The surface covered by this nanobody (VHH) ran from a helix, across neighbouring strands, to the loops beside them, and mixed hydrophobic side chains with amides and acidic groups. It belonged to the Rho-binding antiterminator of Catenovulum maritimum. All structures and changes in binding described here were predicted by computation, and none was confirmed by measurement.

Target sequence: MHDYFEIICMRLSHVTVTLDDGKQHSGIAQNIVKLDNNEHLVLLENNKILNIPLNKTETLEANNNPIPKHNFKVIFN

Starting nanobody: QVQLVESGGGLVQPGGSLRLSCAASRSLSSFDYVGWYRQAPGKERESVASHVRGYPPAYADSVKGRFTISRDNAKNTVYLQMNSLKPEDTAVYYCTTKSKYERRASWGQGTQVTVSS

Here is the predicted structure of the unmutated complex.
């Protein structure tokens, strides 16, 4: 799980994340930070900074990145 | 790992200004991501400003229009210009950076900003 989140931040990938409540967020992966004792993805979405909890992420999709090998989809269970 | 050292914090009255500096141990051209976070007493650390290479700077809603992130490549330094300071801005401010060669961001030790009459 954490390896995929680290990789998208290293690449500054465009991603879409789907949370366990069905909400989706799309943007540029920037960083991983620890908040409330849980790691969060820092995502730039439409010029806003979002903190997305890793432990509530069901799907991570790296998409629309110019290098095709950088695009992928992972479902966490 | 890059070493980061923040400076420029201090005590300032409401409405005042401060410029925070973050000196990096290697070239700013290596940074894909630079950011400023803050942590107030009894609160969780929160994002304040960020700049991702190739994108405009982004700011927390609470600081938009008052804070500006910038950099000086000649001095190898990232700045946070803080204007119109409010007591709610009182916090320890942290600089963070990341390159494509690192799995996790690097953090400085923080600099205290206190906004009080």

Residues are numbered sequentially along each chain, not by an antibody scheme. Initially, the binder's CDR1 and CDR2 lay against target Leu12, Ile28, Gln30, Asn31 and Ile49, its framework reached Val33 and Asp36, and CDR3 met Cys9, Met10 and several acidic residues. Each variant carried one or more binder substitutions and was compared with the reference, the best design up to that point.

## Variant 1: K100R

K100R in CDR3 was predicted to be harmless, with no real gain either. Binder Lys100 only grazed target Met10, and arginine did the same. Exchanging one long, positive side chain for another added no contact, and the starting design remained the reference.

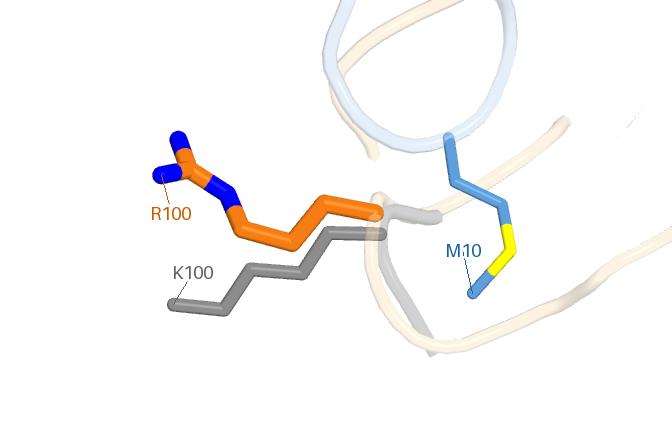
K100R beside target Met10, with the old side chain gray, the new one orange and the target's residues blue. Dashes in these pictures mark polar contacts in a single prediction; the text goes by what most predictions agree on, which may be fewer bonds.

## Variant 2: P56D and A58V

With P56D and A58V together in CDR2, predicted affinity was lower. Binder Pro56 had brushed target Asn47, while Ala58 had rested on Ile49. The variant could not be placed reliably on the target. Losing proline's rigidity or adding valine's bulk might have been responsible, and neither was kept.

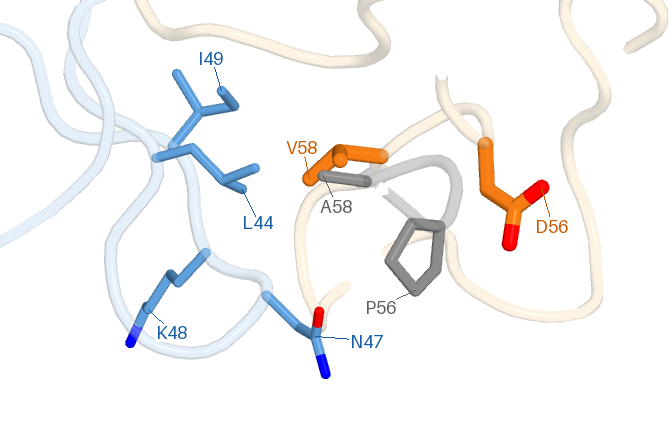
P56D and A58V near target Leu44, Asn47, Lys48 and Ile49.

## Variant 3: R103D

R103D reversed a charge in CDR3, and the modelled interaction got much stronger. Binder Arg103 had formed salt bridges with target Asp3 and Glu6, whereas Asp103 lay against Met10 in a shifted pose. Framework Tyr37 left target Val33 and hydrogen-bonded to Gln30 and Asn31. Binder Tyr33 traded Asn31 for Leu12, on which Asp32 lost its hold.

Giving up salt bridges may seem costly, but exposed ion pairs often contribute little in water. Aspartate may have released the loop from the acidic patch and let the whole binder settle into a better fit. This variant became the reference.

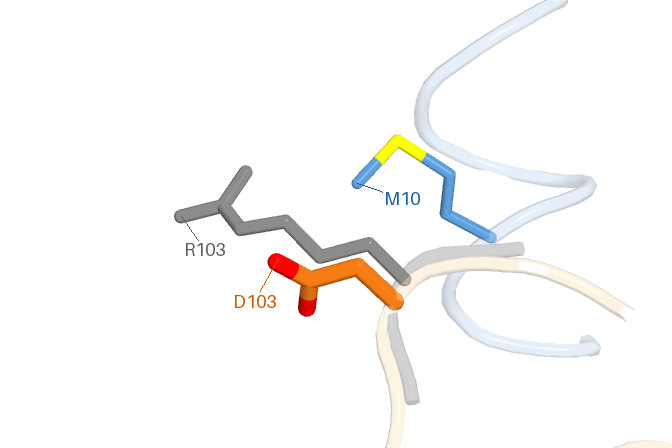
R103D beside target Met10, with the old binder laid onto the new pose.

## Variant 4: Y55N

Y55N in CDR2 was predicted to be very harmful. The ring of binder Tyr55 had covered target Ile28, and with asparagine no dependable complex emerged. A short polar amide was probably a poor partner for that hydrophobic side chain. Tyrosine stayed.

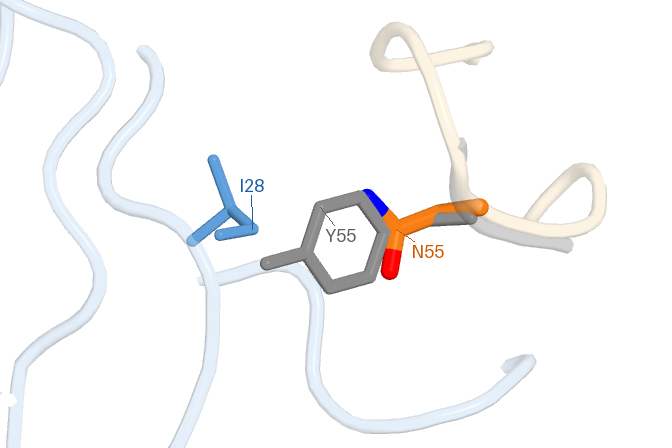
Y55N beside target Ile28, with the variant laid onto the reference pose.

## Variant 5: Y55F

The more conservative Y55F also gave a far lower predicted affinity. Phenylalanine retained the ring that had met target Ile28, yet the binder's placement became uncertain. A ring alone was apparently insufficient. Both replacements lacked tyrosine's hydroxyl, but the contacts did not reveal why it should matter. The reference was unchanged.

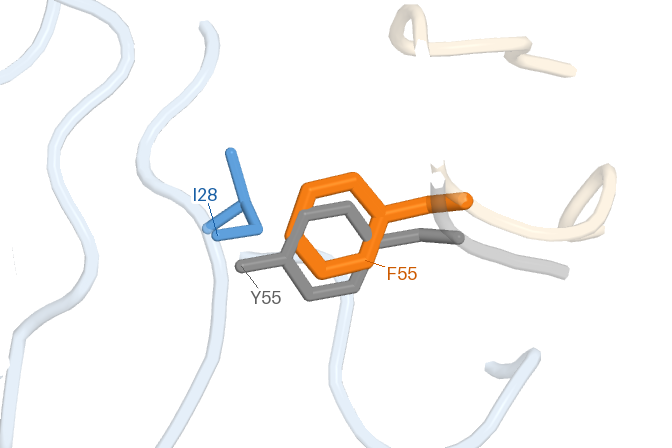
Y55F beside target Ile28.

## Variant 6: A58T

The A58T variant was far inferior by the computed score and was discarded. In the shifted pose, binder Ala58 nestled against target Leu44, Asn47 and Lys48. Threonine left the model without a convincing arrangement, which suggested that this spot had room for a methyl group but little tolerance for a branched, polar side chain.

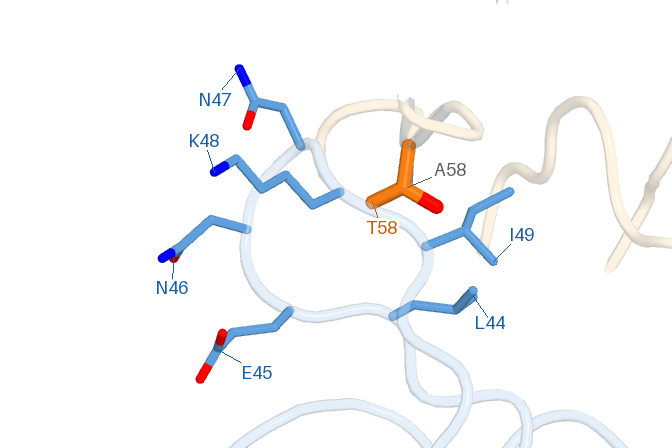
A58T beside target residues Leu44 through Ile49, with the variant laid onto the reference pose.

## Variant 7: D32Q

After D32Q in CDR1, the modelled interaction got much weaker. Binder Asp32 had only skimmed target Leu12, so its contacts did not explain why the glutamine variant failed to dock reliably. The aspartate, which was retained, may have helped shape the binder's own loops.

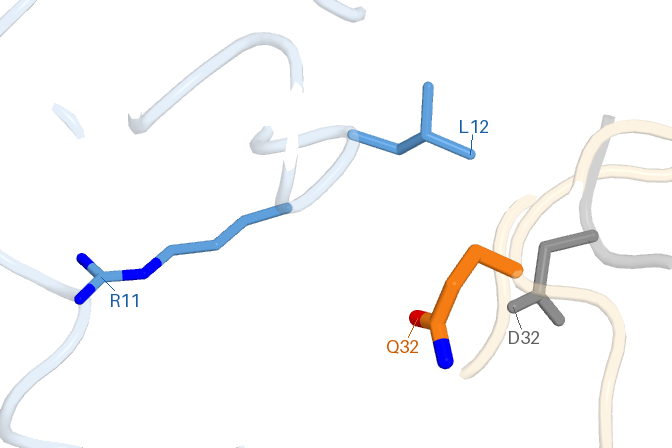
D32Q near target Arg11 and Leu12.

## Variant 8: S50W and K98L

Combining S50W in CDR2 with K98L in CDR3 was predicted to be very harmful. Binder Ser50 had sat against target Leu44. Lys98 had lain along Met10 and Leu12 while hydrogen-bonding to the Met10 backbone. No trustworthy pose remained. Tryptophan may have been too large, and leucine had no side-chain donor for that bond, but their effects could not be separated. Both were dropped.

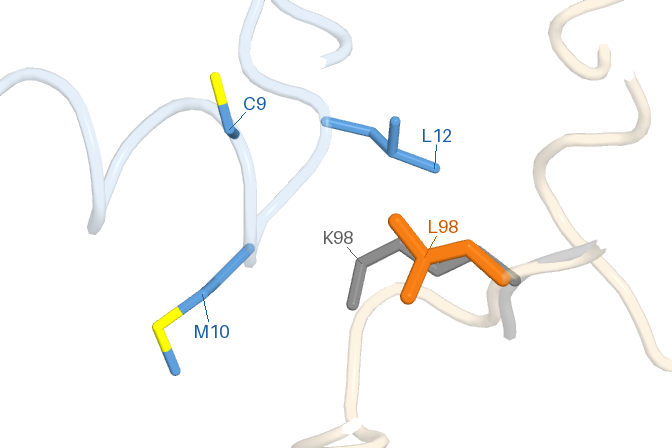
K98L near target Cys9, Met10 and Leu12, with the variant laid onto the reference pose.

## Variant 9: Y33W and Y59I

Y33W in CDR1, paired with Y59I in CDR2, sharply lowered predicted affinity. Binder Tyr33 had bridged target Leu12 and Gln30, hydrogen-bonding to the latter, and Tyr59 had made backbone-to-backbone hydrogen bonds with Asn47 and Ile49. The variant's position on the target was unresolved. A larger ring could have disturbed the first site, or isoleucine could have altered the backbone at the second. Both tyrosines stayed.

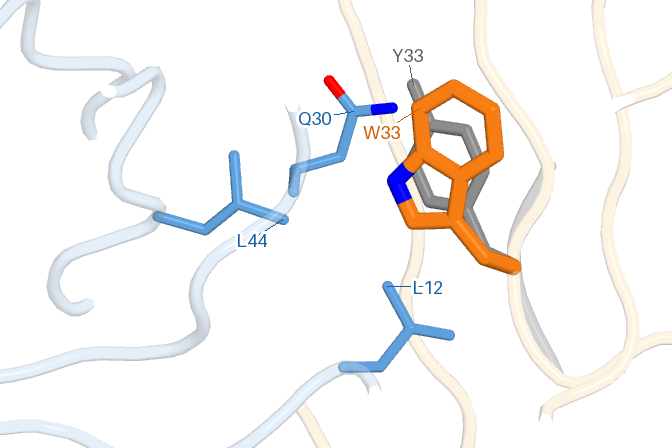
Y33W near target Leu12, Gln30 and Leu44, with the variant laid onto the reference pose.

## Variant 10: A58R and K98T

The modelled interaction weakened greatly with A58R and K98T. Arginine put a long, positive side chain where binder Ala58 had fitted against target Leu44, Asn47 and Lys48. Threonine was probably too short to reproduce the bond from Lys98 to the Met10 backbone. Either could have accounted for the absence of a credible complex, and the pair was rejected.

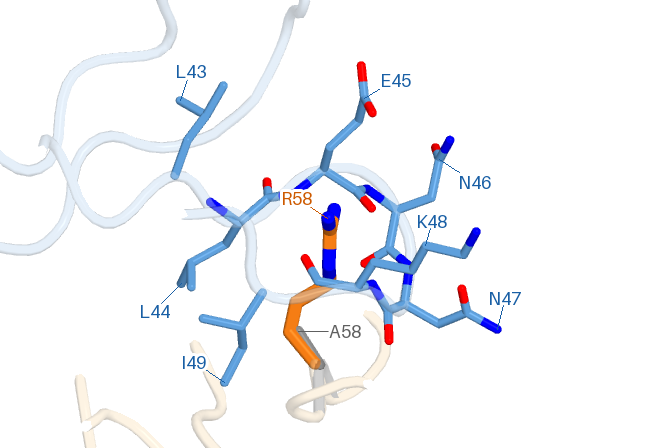
A58R beside target residues Leu43 through Ile49, with the variant laid onto the reference pose.

## Variant 11: K98F

On its own, K98F was predicted to be very harmful, and it was not kept. Phenylalanine might in principle have matched target Met10 and Leu12, but it yielded no reliable pose. Lysine offered both a flexible hydrocarbon stem for those residues and an amino group for a backbone carbonyl, a combination that a rigid, nonpolar ring could not supply.

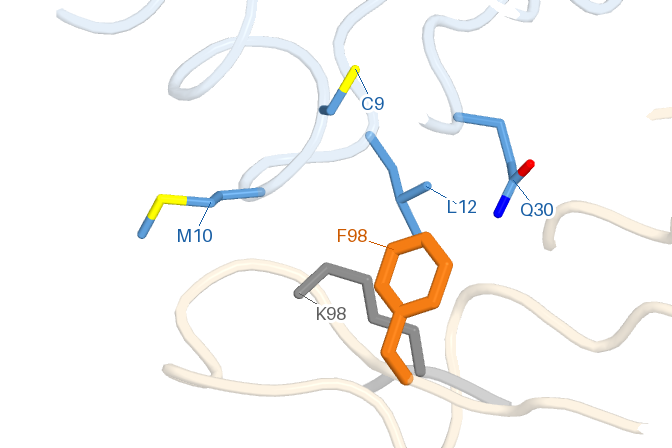
K98F near target Cys9, Met10, Leu12 and Gln30, with the variant laid onto the reference pose.

## Variant 12: Y33L and A58W

Y33L with A58W was inferior by the computed score. Binder Leu33 still touched target Leu12 but lost tyrosine's contact and hydrogen bond with Gln30. Trp58 left the site alanine had occupied and lay on Gln30, Val33, Val42 and Ile49 as the binder shifted.

Binder Tyr55, Pro56 and Tyr101 picked up target Leu44, Asn47 and Pro66, respectively. However, Tyr37 lost its hydrogen bonds to Gln30 and Asn31, and Glu44 parted from target Lys34. The new packing apparently did not repay these losses, and the reference stood.

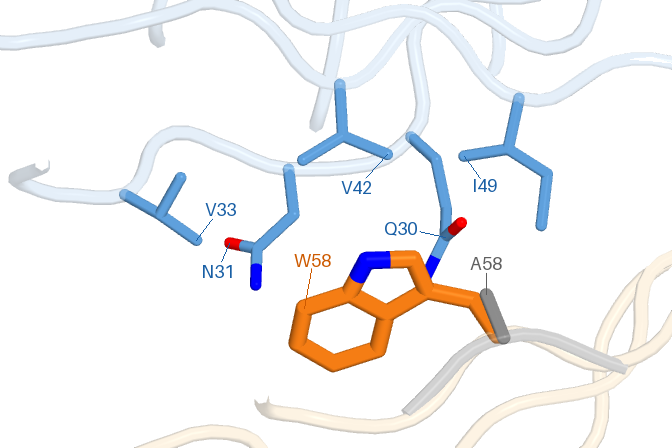
A58W near target Gln30, Asn31, Val33, Val42 and Ile49, with the old binder laid onto the new pose.

## Variant 13: K98A

K98A left predicted affinity far lower. Alanine removed both the amino group that had bonded to the target's Met10 backbone and most of the stem that had met Met10 and Leu12. No secure pose was found. Since a small side chain failed as the large phenylalanine had, crowding alone seemed an unlikely explanation. Lys98 was retained.

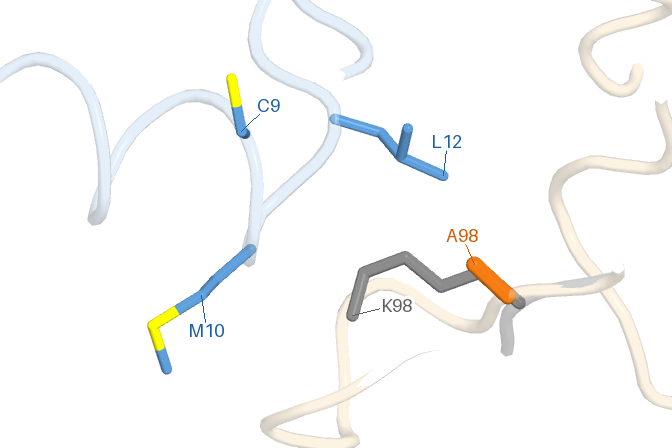
K98A near target Cys9, Met10 and Leu12, with the variant laid onto the reference pose.

## Variant 14: K100R and Y101S

Together, K100R and Y101S in CDR3 were predicted to be helpful. Binder Lys100 had hardly reached target Arg11, but Arg100 lay against Arg11 and Leu12 and hydrogen-bonded to the backbone of both. Its guanidinium group, with several donors, was well suited to neighbouring carbonyls. Neither tyrosine nor serine at position 101 made steady contact with the target.

K100R alone had changed little in the starting pose, so the gain may have depended on the shifted pose, on Ser101, or on both. The two substitutions entered the reference together.

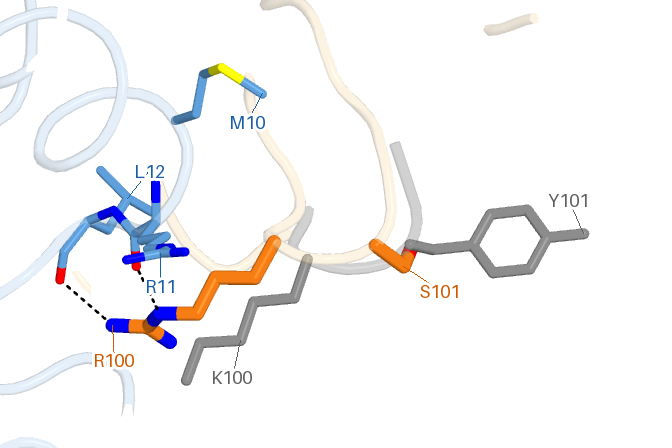
K100R and Y101S near target Met10, Arg11 and Leu12.

## Variant 15: P57D

With P57D in CDR2, the modelled interaction got stronger. Proline and aspartate alike made only glancing contact with target Asn46 and Asn47, so local contacts did not explain the gain. Elsewhere, binder Lys98 acquired a hydrogen bond to the target's Cys9 backbone. A less constrained CDR2 may have allowed a subtle adjustment. This variant became the reference.

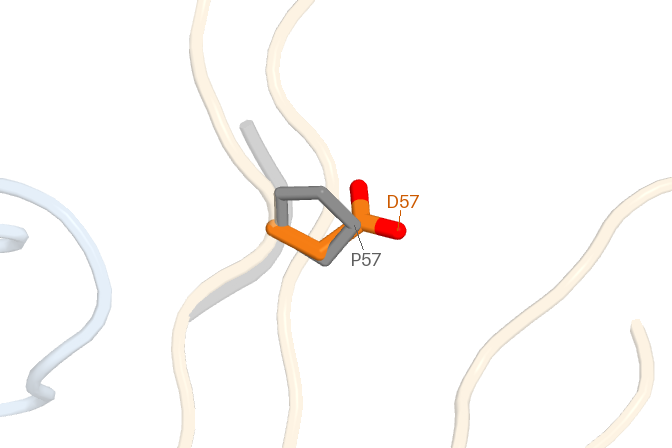
P57D, with no target residue close enough to be drawn.

## Variant 16: D103R

Restoring the original arginine through D103R was predicted to be very harmful. Binder Asp103 by then scarcely touched target Met10, yet the variant could not be positioned with confidence. This supported the idea that position 103 influenced the overall pose more than it gripped the target. Aspartate was kept.

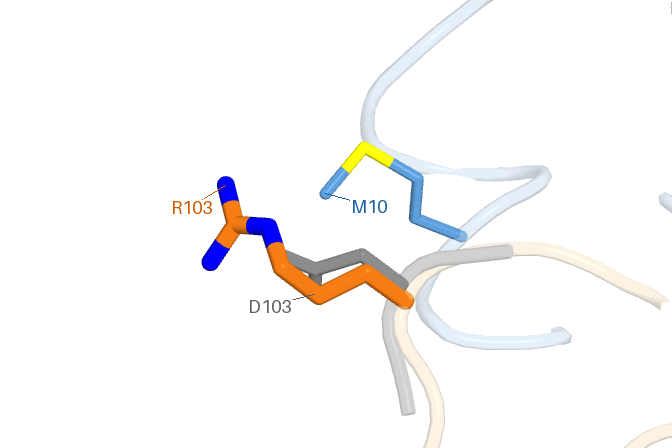
D103R beside target Met10, with the variant laid onto the reference pose.

## Variant 17: D57P and A58V

D57P combined with A58V gave a much lower predicted affinity, and the binder adopted a different pose. Binder position 57 went from skimming target Asn46 and Asn47 to skimming Ile49. Val58 rested on Gln30 and Ile49, whereas alanine had met Asn47 and Lys48. The variant both undid a helpful substitution and enlarged a sensitive position, so neither could take all the blame. Both were discarded.

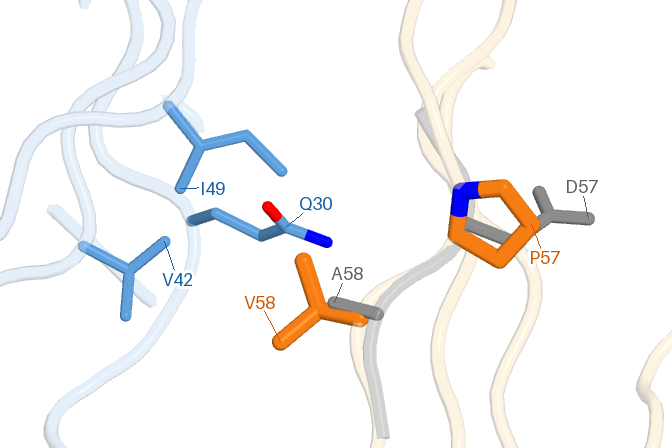
D57P and A58V near target Gln30, Val42 and Ile49, with the old binder laid onto the new pose.

## What the predictions favored

The best design overall was variant 15, carrying P57D, K100R, Y101S and R103D. It had a confidently modelled interface and a far higher predicted affinity than the starting nanobody.

Final nanobody: QVQLVESGGGLVQPGGSLRLSCAASRSLSSFDYVGWYRQAPGKERESVASHVRGYPDAYADSVKGRFTISRDNAKNTVYLQMNSLKPEDTAVYYCTTKSRSEDRASWGQGTQVTVSS

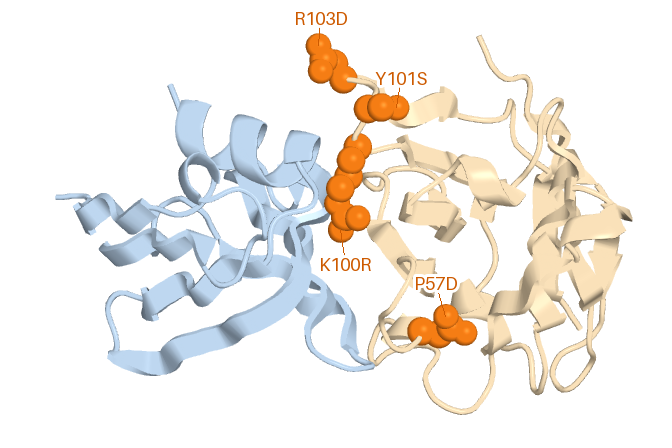
The whole final complex, with the target pale blue, the binder pale orange and the side chains that differ from the start as orange spheres.

Along target residues Cys9 to Leu12, the predictions favored long side chains that could pack with their stems and donate hydrogen bonds with their tips. Binder Lys98 bonded to the Cys9 backbone, and Arg100 to those of Arg11 and Leu12.

Across the strands, they favored tyrosines: binder Tyr33 on target Leu12 and Gln30, Tyr37 hydrogen-bonded to Gln30 and Asn31, and Tyr55 alongside Val52 on Ile28. Small residues suited the stretch from target Leu44 to Ile49, where binder Ser47, Ser50 and Ala58 fitted closely and the Tyr59 backbone paired with Asn47 and Ile49. Framework Glu44 added a contact with target Lys34. At the margins, aspartate was preferred at binder positions 32, 57 and 103, despite making little direct contact.

The predictions argued against enlarging binder Ala58, replacing Lys98 with a short or nonpolar residue, or exchanging Tyr55 even for phenylalanine. They also disfavored arginine at position 103, however attractive its salt bridges to the target's acidic patch had looked.